Edits to a minibinder against the chaperone NapD

The target is NapD, the periplasmic nitrate reductase chaperone of Selenomonas.

Target sequence: MAIASLILQLEPGKAEQVQASLSSFSQLNIEKTTPTGELILVAEESSLTKLQQLCFDLEKIPGILGVLPSYVTTADEDDTDDSQN

Starting minibinder sequence: PSRSEARRLQRKGIDLAVEKGMSVRQMAAFGGILQLAVEEGLRTVEEIKAAVARNPQYFDPRDVALITDEDLRDMLAIIN

In silico complex, binder last:
Amino acid sequence: MAIASLILQLEPGKAEQVQASLSSFSQLNIEKTTPTGELILVAEESSLTKLQQLCFDLEKIPGILGVLPSYVTTADEDDTDDSQN
Amino acid sequence: PSRSEARRLQRKGIDLAVEKGMSVRQMAAFGGILQLAVEEGLRTVEEIKAAVARNPQYFDPRDVALITDEDLRDMLAIIN
Repeated sequence: MAIASLILQLEPGKAEQVQASLSSFSQLNIEKTTPTGELILVAEESSLTKLQQLCFDLEKIPGILGVLPSYVTTADEDDTDDSQN
Repeated sequence: PSRSEARRLQRKGIDLAVEKGMSVRQMAAFGGILQLAVEEGLRTVEEIKAAVARNPQYFDPRDVALITDEDLRDMLAIIN
């Protein structure tokens, strides 16, 4: 599993439109906005390859000027948490 | 790291970068450095700087130059 923070640079005035477009992506969660108007998302995909494709797909959305991955990690899925340690 | 620990680190790393007033590019670089520190088990500012220097293909030196020793110490506090 790949988990990343994504920094989305937006066209001025497009934040609501972009957020509506993002609602169709179940693997994304909008975490916060910055004081300068960027969106910070957390994305989870089954692999780094799929995460990279997600970033490319996001760049195609009207209103998004750029997608910058930040903290990208691979994480153990459920195999370590089945007992609630 | 576990999924829950990975999420904690992502959230705290983002919050710290925003709190420090980092630009978009600084935040991206800061997160990449956090990733490297976690992956290699780095525990000191000096170790982090050395690891960044060993990976010039992943780090734009202009972005890295804006990240201070204090920022890196605060990053290590998140990891610990």

Every structure and binding outcome that follows is a computed prediction, not a measurement.

1. With L9F, the binder is expected to bind about as tightly as the starting design. The leucine, in the binder's first helix, rests against target Y71, and phenylalanine does the same. Two aromatic rings can pair favorably, but here the ring brings no evident advantage. The starting design remains the incumbent, the best design so far, on which the next step builds.

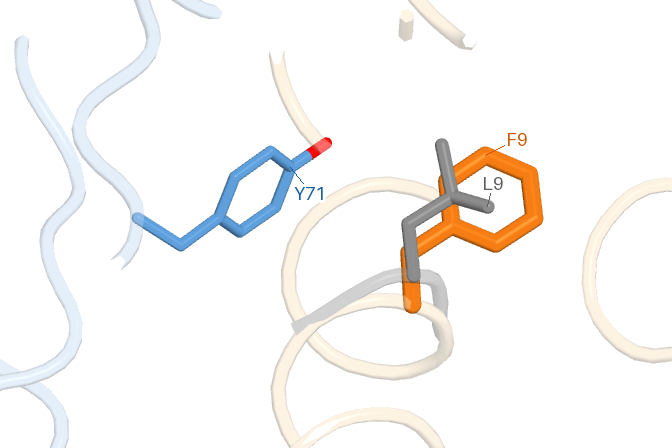
Close-up of L9F beside target Y71, with the old side chain in gray, the new one in orange and target residues in blue. Each close-up shows one of several predicted models, with close polar atoms joined by dashes; the discussion ignores those that don't recur across predictions.

2. As for I14E, the binder ends up binding better in the prediction, and the edit is carried forward. The isoleucine lies across target S5, K32 and I40. Glutamate keeps the contact with I40 and forms a hydrogen bond to S5, although it no longer packs against K32 and brings its negative charge close to target E31. Elsewhere, binder V18 and M27 reach target T34, while binder Q10 loses some packing. The new hydrogen bond and contacts may outweigh the repulsion.

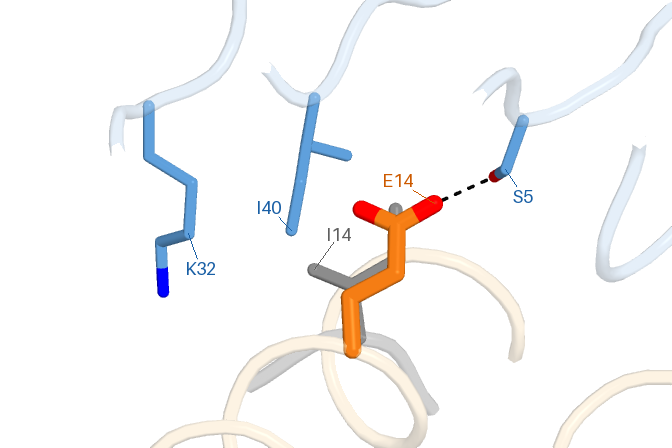
I14E is shown with target S5, K32 and I40.

3. In the event of Q10K, affinity for the target will probably decrease sharply. The glutamine, also in the first helix, hydrogen-bonds to the backbone of target I3 and Y71 and lies against the Y71 side chain. With lysine, no reliable bound arrangement emerges, so there are no new contacts to inspect. A plausible reading is that this largely nonpolar site tolerates a neutral amide but not a buried charge. The incumbent stands.

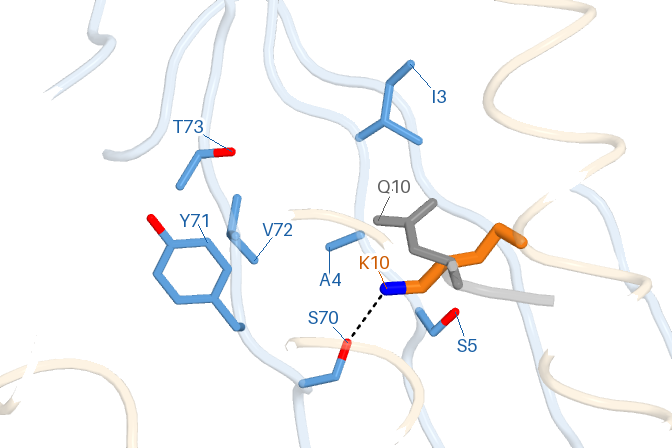
Q10K is shown with target I3, A4, S5 and Y71.

4. With L9M and Q10I together, the binder is expected to bind more tightly, and both edits enter the incumbent. Binder L9 by now only grazes target Y71, whereas the longer, more flexible methionine settles against it. At position 10, isoleucine gives up the glutamine's backbone hydrogen bonds and instead packs against target I3, A4, S5 and Y71. Closer nonpolar packing on these strands probably more than repays the lost bonds, though this step cannot divide the credit between the edits.

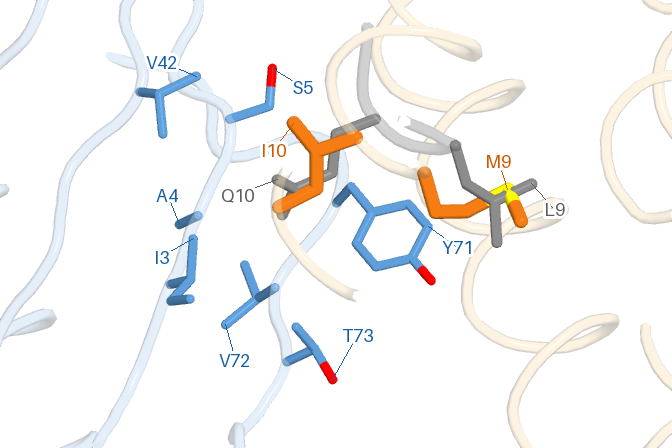
Q10I and L9M are shown with target I3, A4, S5 and Y71.

5. As for E14I, the binder ends up with better predicted binding, and the restored isoleucine is kept. The hydrogen bond to target S5 goes, but so does the like charge near target E31, and the side chain again covers target S5, K32 and I40. Binder R11 and D15 gain packing on target E31 and K32, respectively, while binder R7 loses its salt bridge to E31. Since the opposite edit is favored in step 2, the preference at position 14 appears to depend on its neighbors, now M9 and I10.

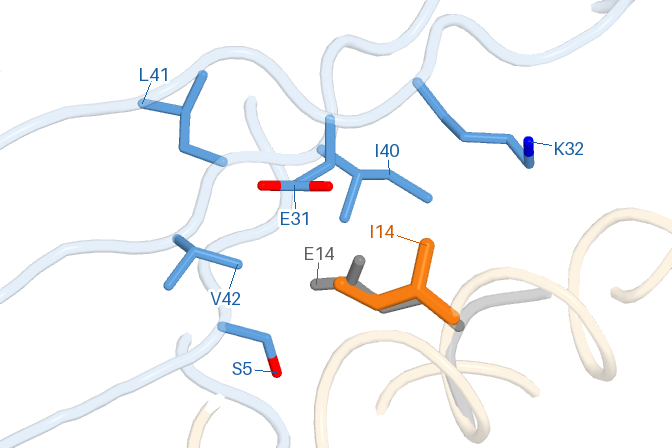
E14I is shown with target S5, E31, K32 and I40.

6. In the event of A6I, R11Q and E39K combined, affinity will probably fall a long way. Isoleucine at position 6 presses on target I3 and T73, which alanine only brushes. Glutamine at 11 replaces a salt bridge to target E31 with a hydrogen bond, and lysine at 39 loses the glutamate's faint contact with target V72 and T73. Binder M9 also leaves target Y71, and binder I10 leaves target I3. The added bulk at 6 may displace these neighbors, but no edit can be blamed alone, and none is kept.

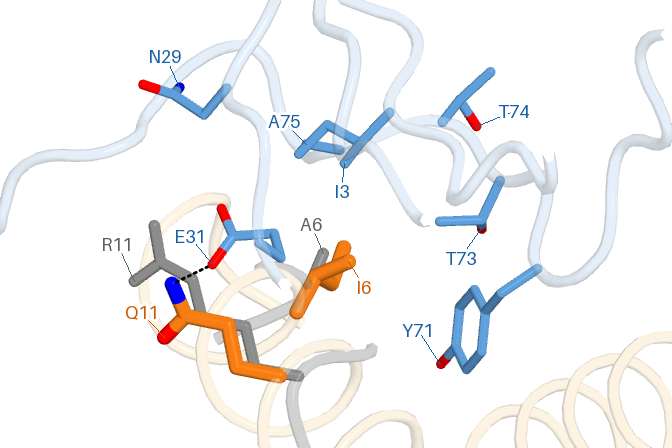
A6I and R11Q are shown with target I3, E31 and T73.

7. With I14L, the binder is expected to bind far less tightly, so isoleucine stays. Leucine still meets target S5 and I40 but misses K32, and binder R11 and D15 lose their packing on target E31 and K32. The two side chains are isomers, with isoleucine branching nearer the backbone. Shape therefore seems to matter here, and hydrophobicity alone is not enough.

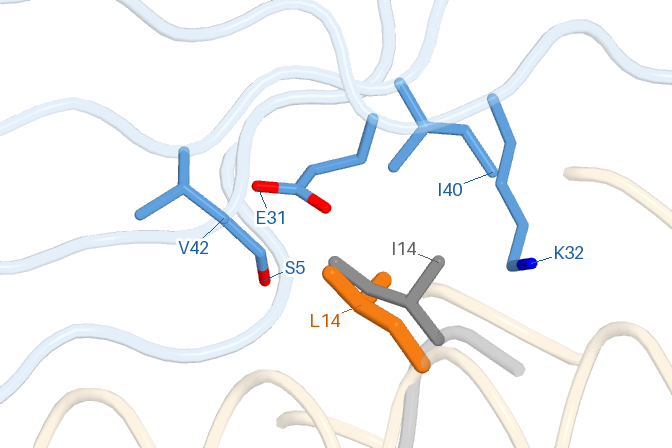
I14L is shown with target S5, K32 and I40.

8. As for R7H, R11H and A28K, made together, the binder ends up binding better by prediction, and all three are carried forward. Both arginines form salt bridges, R7 with target E44 and R11 with target E31. The histidines hydrogen-bond to the same glutamates and add packing, H7 on target I3 and H11 on target V42. In the second helix, lysine at 28 lies against target L68, as alanine does. A compact ring with polar nitrogens may suit a surface where acidic and nonpolar residues adjoin, although the gain belongs to the set as a whole.

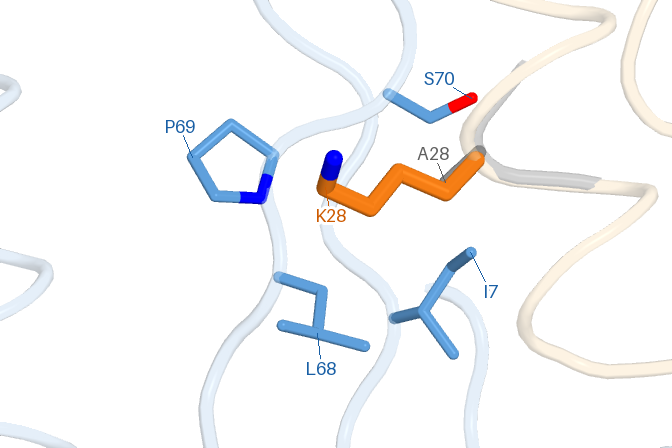
A28K is shown with target I7, L68, P69 and S70.

9. In the event of H7R with M9L, affinity for the target will probably drop steeply, and the incumbent is retained. Arginine recovers the salt bridge to target E44 but forfeits the histidine's packing on target I3, while leucine scarcely reaches target Y71. Binder R3 also loses packing on target E44, and binder K28 on target L68. The regained salt bridge apparently cannot make up for the looser fit of the doubly edited binder.

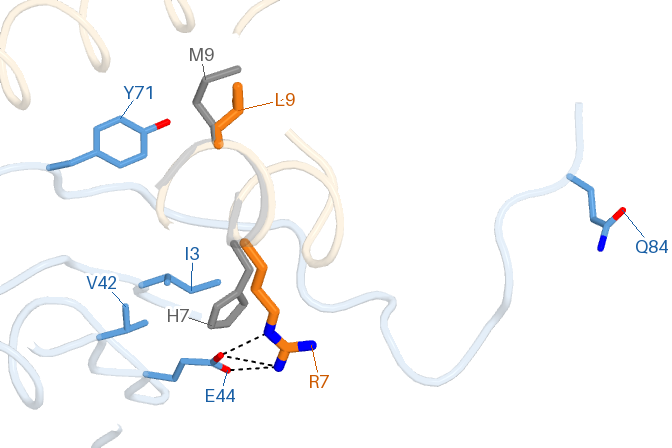
H7R and M9L are shown with target I3, E44 and Y71.

10. With S2H, the binder is expected to bind much less tightly, and the edit is discarded. The serine, in the binder's N-terminal loop, makes only glancing contact with target A75 and D76. Histidine is equally marginal and also skims target D79. Binder R3 loses target M1, and binder M27 loses target I40, but these small shifts do not explain so large a decline.

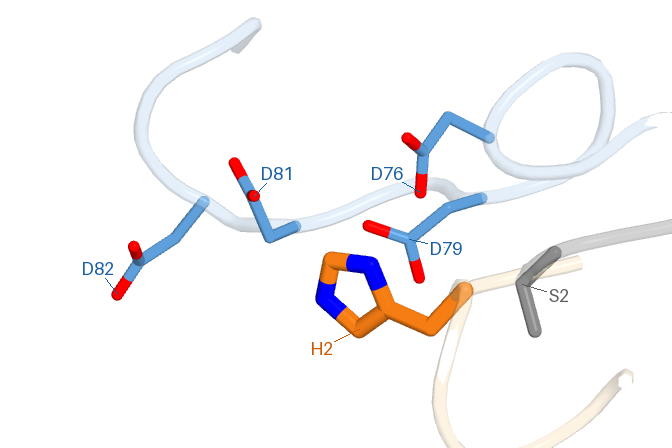
S2H is shown with target D76, D79, D81 and D82.

11. As for Q26G, the binder ends up binding about as well as before in the model. Neither residue at this second-helix position has a lasting contact with the target, which probably explains the tolerance, even though glycine tends to destabilize helices. A few contacts appear elsewhere, including binder V24 on target Q9, with no clear benefit. The incumbent keeps its glutamine.

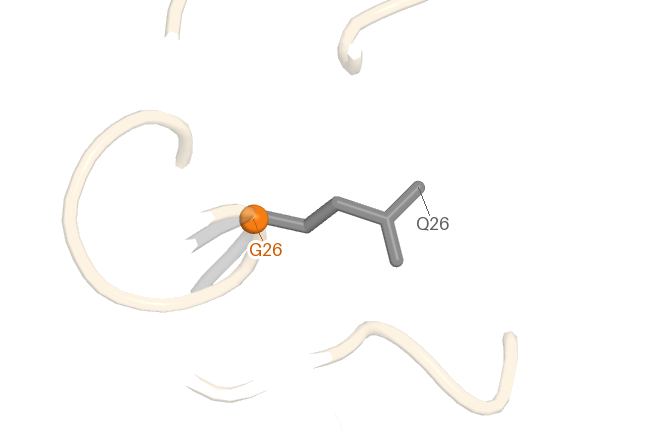
Q26G is shown, with no target residue near enough to be drawn.

12. In the event of I10H, H11R and K28A together, affinity will probably decrease greatly, and none is adopted. Histidine at 10 meets the same target residues as isoleucine (I3, A4, S5, V42 and Y71) and adds hydrogen bonds to I3, S5 and T73. Arginine at 11 hardly reaches target E31, losing the histidine's hydrogen bond there and its packing on target V42. Alanine at 28 still touches target L68. Burial of a polar ring at 10 or the weakened contact at 11 could be responsible; either way, added hydrogen bonds do not ensure a better prediction.

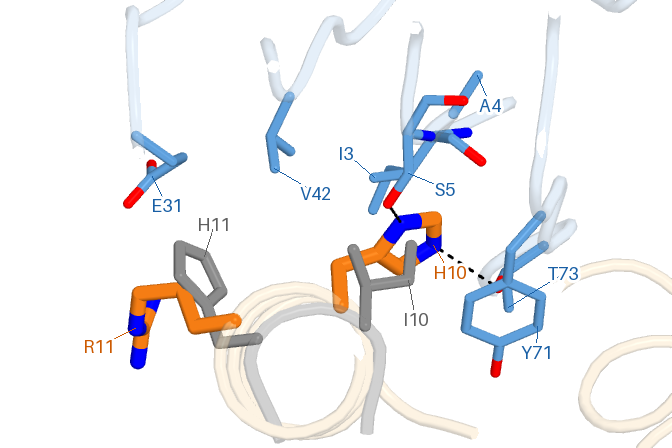
I10H and H11R are shown with target I3, S5, E31, V42 and Y71.

13. With G31P, the binder is expected to bind far more weakly, and no credible complex is obtained. The glycine sits within the second helix, lightly touching target S70 and Y71, and next to binder G32, whose backbone hydrogen-bonds to that of target S70. Proline lacks an amide hydrogen and adds a rigid ring, so it probably distorts the helix or obstructs this close approach. The glycine is retained.

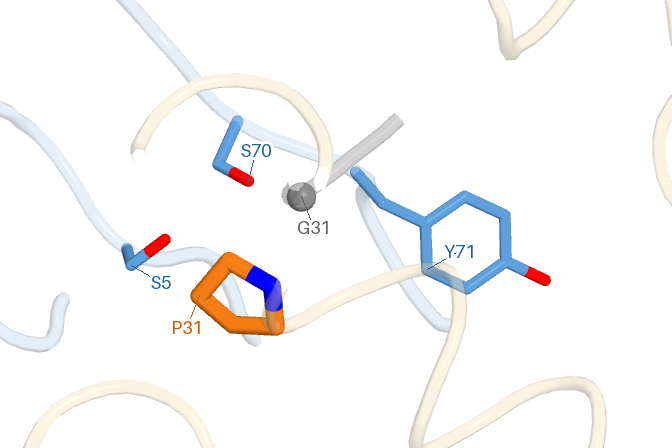
G31P is shown with target S5, S70 and Y71.

14. As for S2V paired with I14L, the binder ends up with much worse predicted binding, and the incumbent is unchanged. The serine's slight contact with target A75 and D76 and the isoleucine's packing on target S5, K32 and I40 have no counterparts to examine, because the binder's placement is too uncertain. I14L alone is strongly unfavorable in step 7 and could account for this result, leaving the effect of valine unknown.

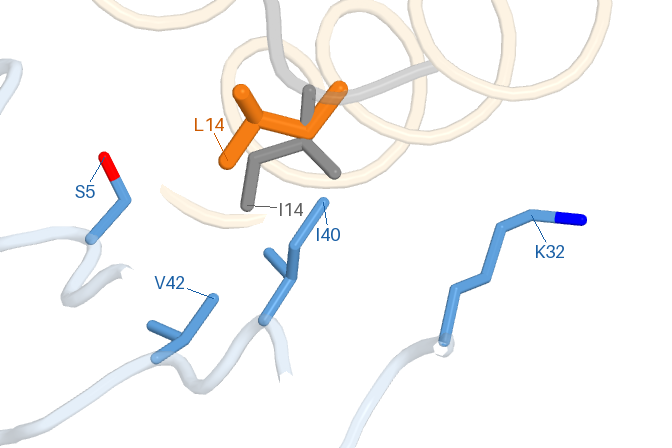
I14L is shown with target S5, K32, I40 and V42.

15. In the event of G41N, affinity for the target will probably stay put. This binder loop position makes no persistent contact with the target as either glycine or asparagine, and asparagine can adopt many of the turn conformations that favor glycine. A backbone hydrogen bond appears between binder R3 and target D76 without evident gain. The edit is not carried forward.

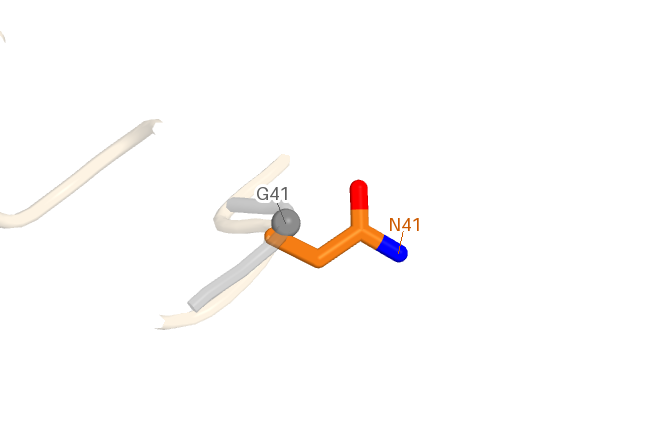
G41N is shown, with no target residue within drawing range.

16. With M9L alone, the binder is expected to bind less tightly, so methionine stays. Methionine lies against target Y71, leucine makes only a fleeting contact, and binder K28 again loses target L68. This step isolates a benefit of methionine over leucine in the incumbent, probably from its reach toward the ring. The decline is smaller than in step 9, which suggests that H7R adds a cost of its own there.

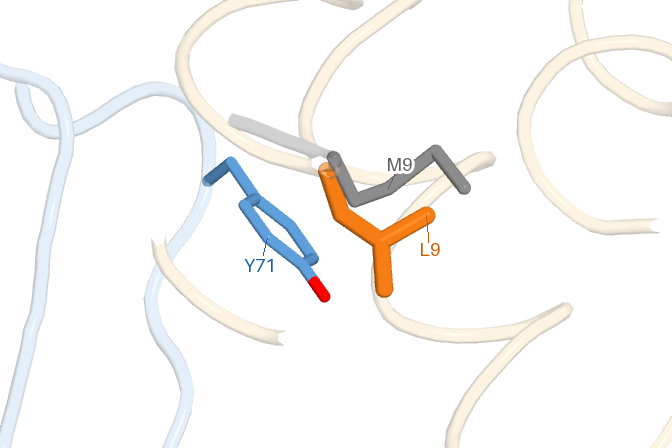
M9L is shown beside target Y71.

17. As for I10N, K28V and G32K in combination, the binder ends up binding worse in the prediction, and all three are set aside. Asparagine hydrogen-bonds to target S5 and still touches Y71, but abandons the isoleucine's packing on target I3, A4, S5 and V42. Valine at 28 keeps the contact with target L68, and lysine at 32 preserves the backbone hydrogen bond to target S70. Binder H11 loses target V42. The reduced packing around position 10 is the likeliest cause, although it is not isolated.

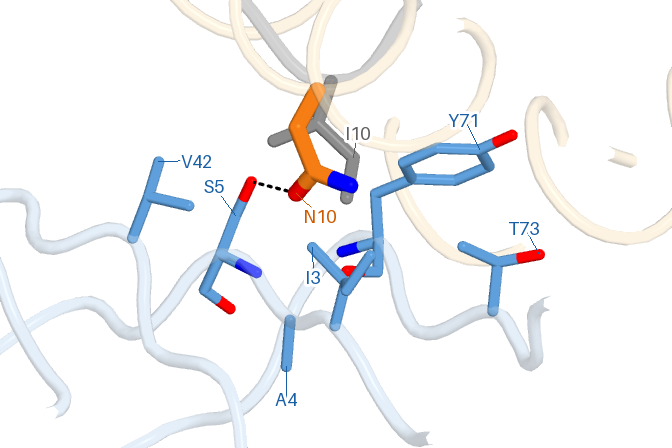
I10N is shown with target I3, A4, S5, V42 and Y71.

18. In the event of Q35F, affinity will probably decrease sharply, and the incumbent keeps Q35. This second-helix glutamine lies against target Y71 and V72 and hydrogen-bonds to the V72 backbone. Phenylalanine cannot form that bond and rests on target V72 and T73 instead. The backbone bond from binder G32 to target S70 also disappears, as does the packing of binder M9 on target Y71. The amide thus seems to help anchor the helix along the target strand.

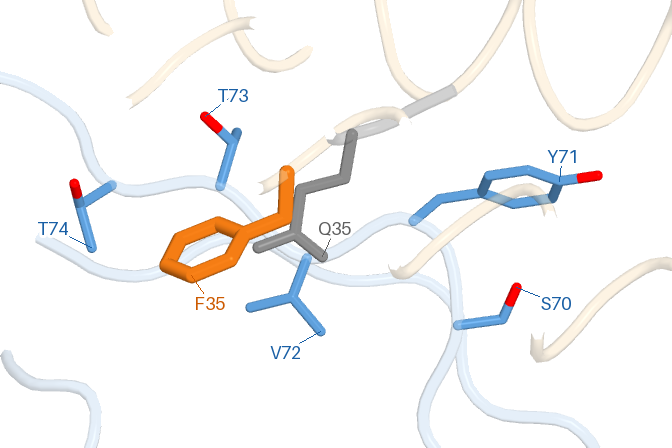
Q35F is shown with target S70, Y71, V72 and T73.

19. With L34W, the binder is expected to bind far less tightly, and leucine is retained. Both residues pack against target Y71. With tryptophan, however, binder M9, I10 and M27 lose their contacts with target Y71, A4 and I40, respectively, and new contacts with target T73 and Y71 do not compensate. The large indole probably crowds the space around the tyrosine and shifts both helices.

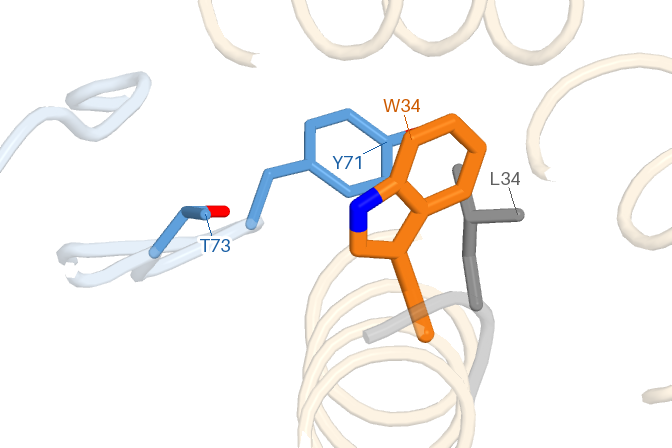
L34W is shown with target Y71 and T73.

The best design overall is the incumbent established in step 8. It differs from the start by R7H, M9 in place of L9, Q10I, R11H and A28K, with position 14 returned to isoleucine. Its modelled interface is confident, and it is predicted to bind far better than the starting design.

Final sequence: PSRSEAHRMIHKGIDLAVEKGMSVRQMKAFGGILQLAVEEGLRTVEEIKAAVARNPQYFDPRDVALITDEDLRDMLAIIN

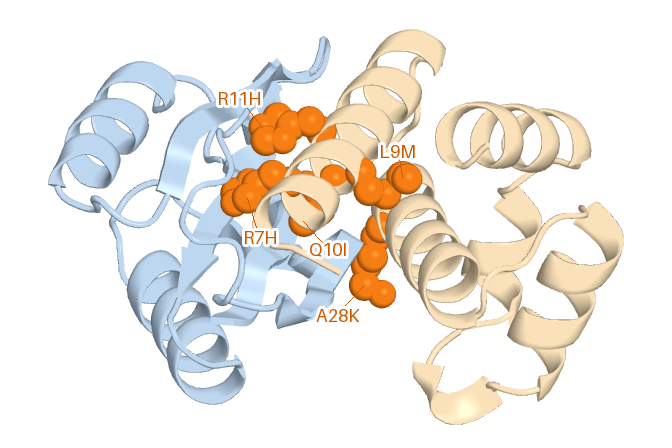
The whole final complex is shown with the target in pale blue, the binder in pale orange and the side chains that differ from the start as orange spheres.

Against NapD, the predictions favor two helices fitted closely to the target's strands. In the binder's first helix, they favor methionine at 9 against target Y71, isoleucine at 10 over target I3, A4, S5, V42 and Y71, and, with those neighbors, isoleucine at 14 across target S5, K32 and I40. Histidines at 7 and 11, adopted together with K28, combine packing with hydrogen bonds to target E44 and E31. Binder R3 and D15 supply salt bridges to target E44 and K32.

In the binder's second helix, the favored design keeps glycine at 31, a moderately sized leucine at 34 against target Y71, and glutamine at 35 bonded to the backbone of target V72. Binder V24 and M27 cover target I7, while position 28 reaches target L68 as alanine, valine or lysine. Binder positions 26 and 41 lie off the interface and tolerate the edits tried.

The predictions disfavor lysine at 10, leucine at 14, proline at 31, tryptophan at 34, phenylalanine at 35 and, for unclear reasons, histidine at 2. Returning leucine to 9 is also unfavorable, as are the combinations that put histidine or asparagine at 10. Overall, they favor side chains shaped to their sites over added bulk or additional polar bonds.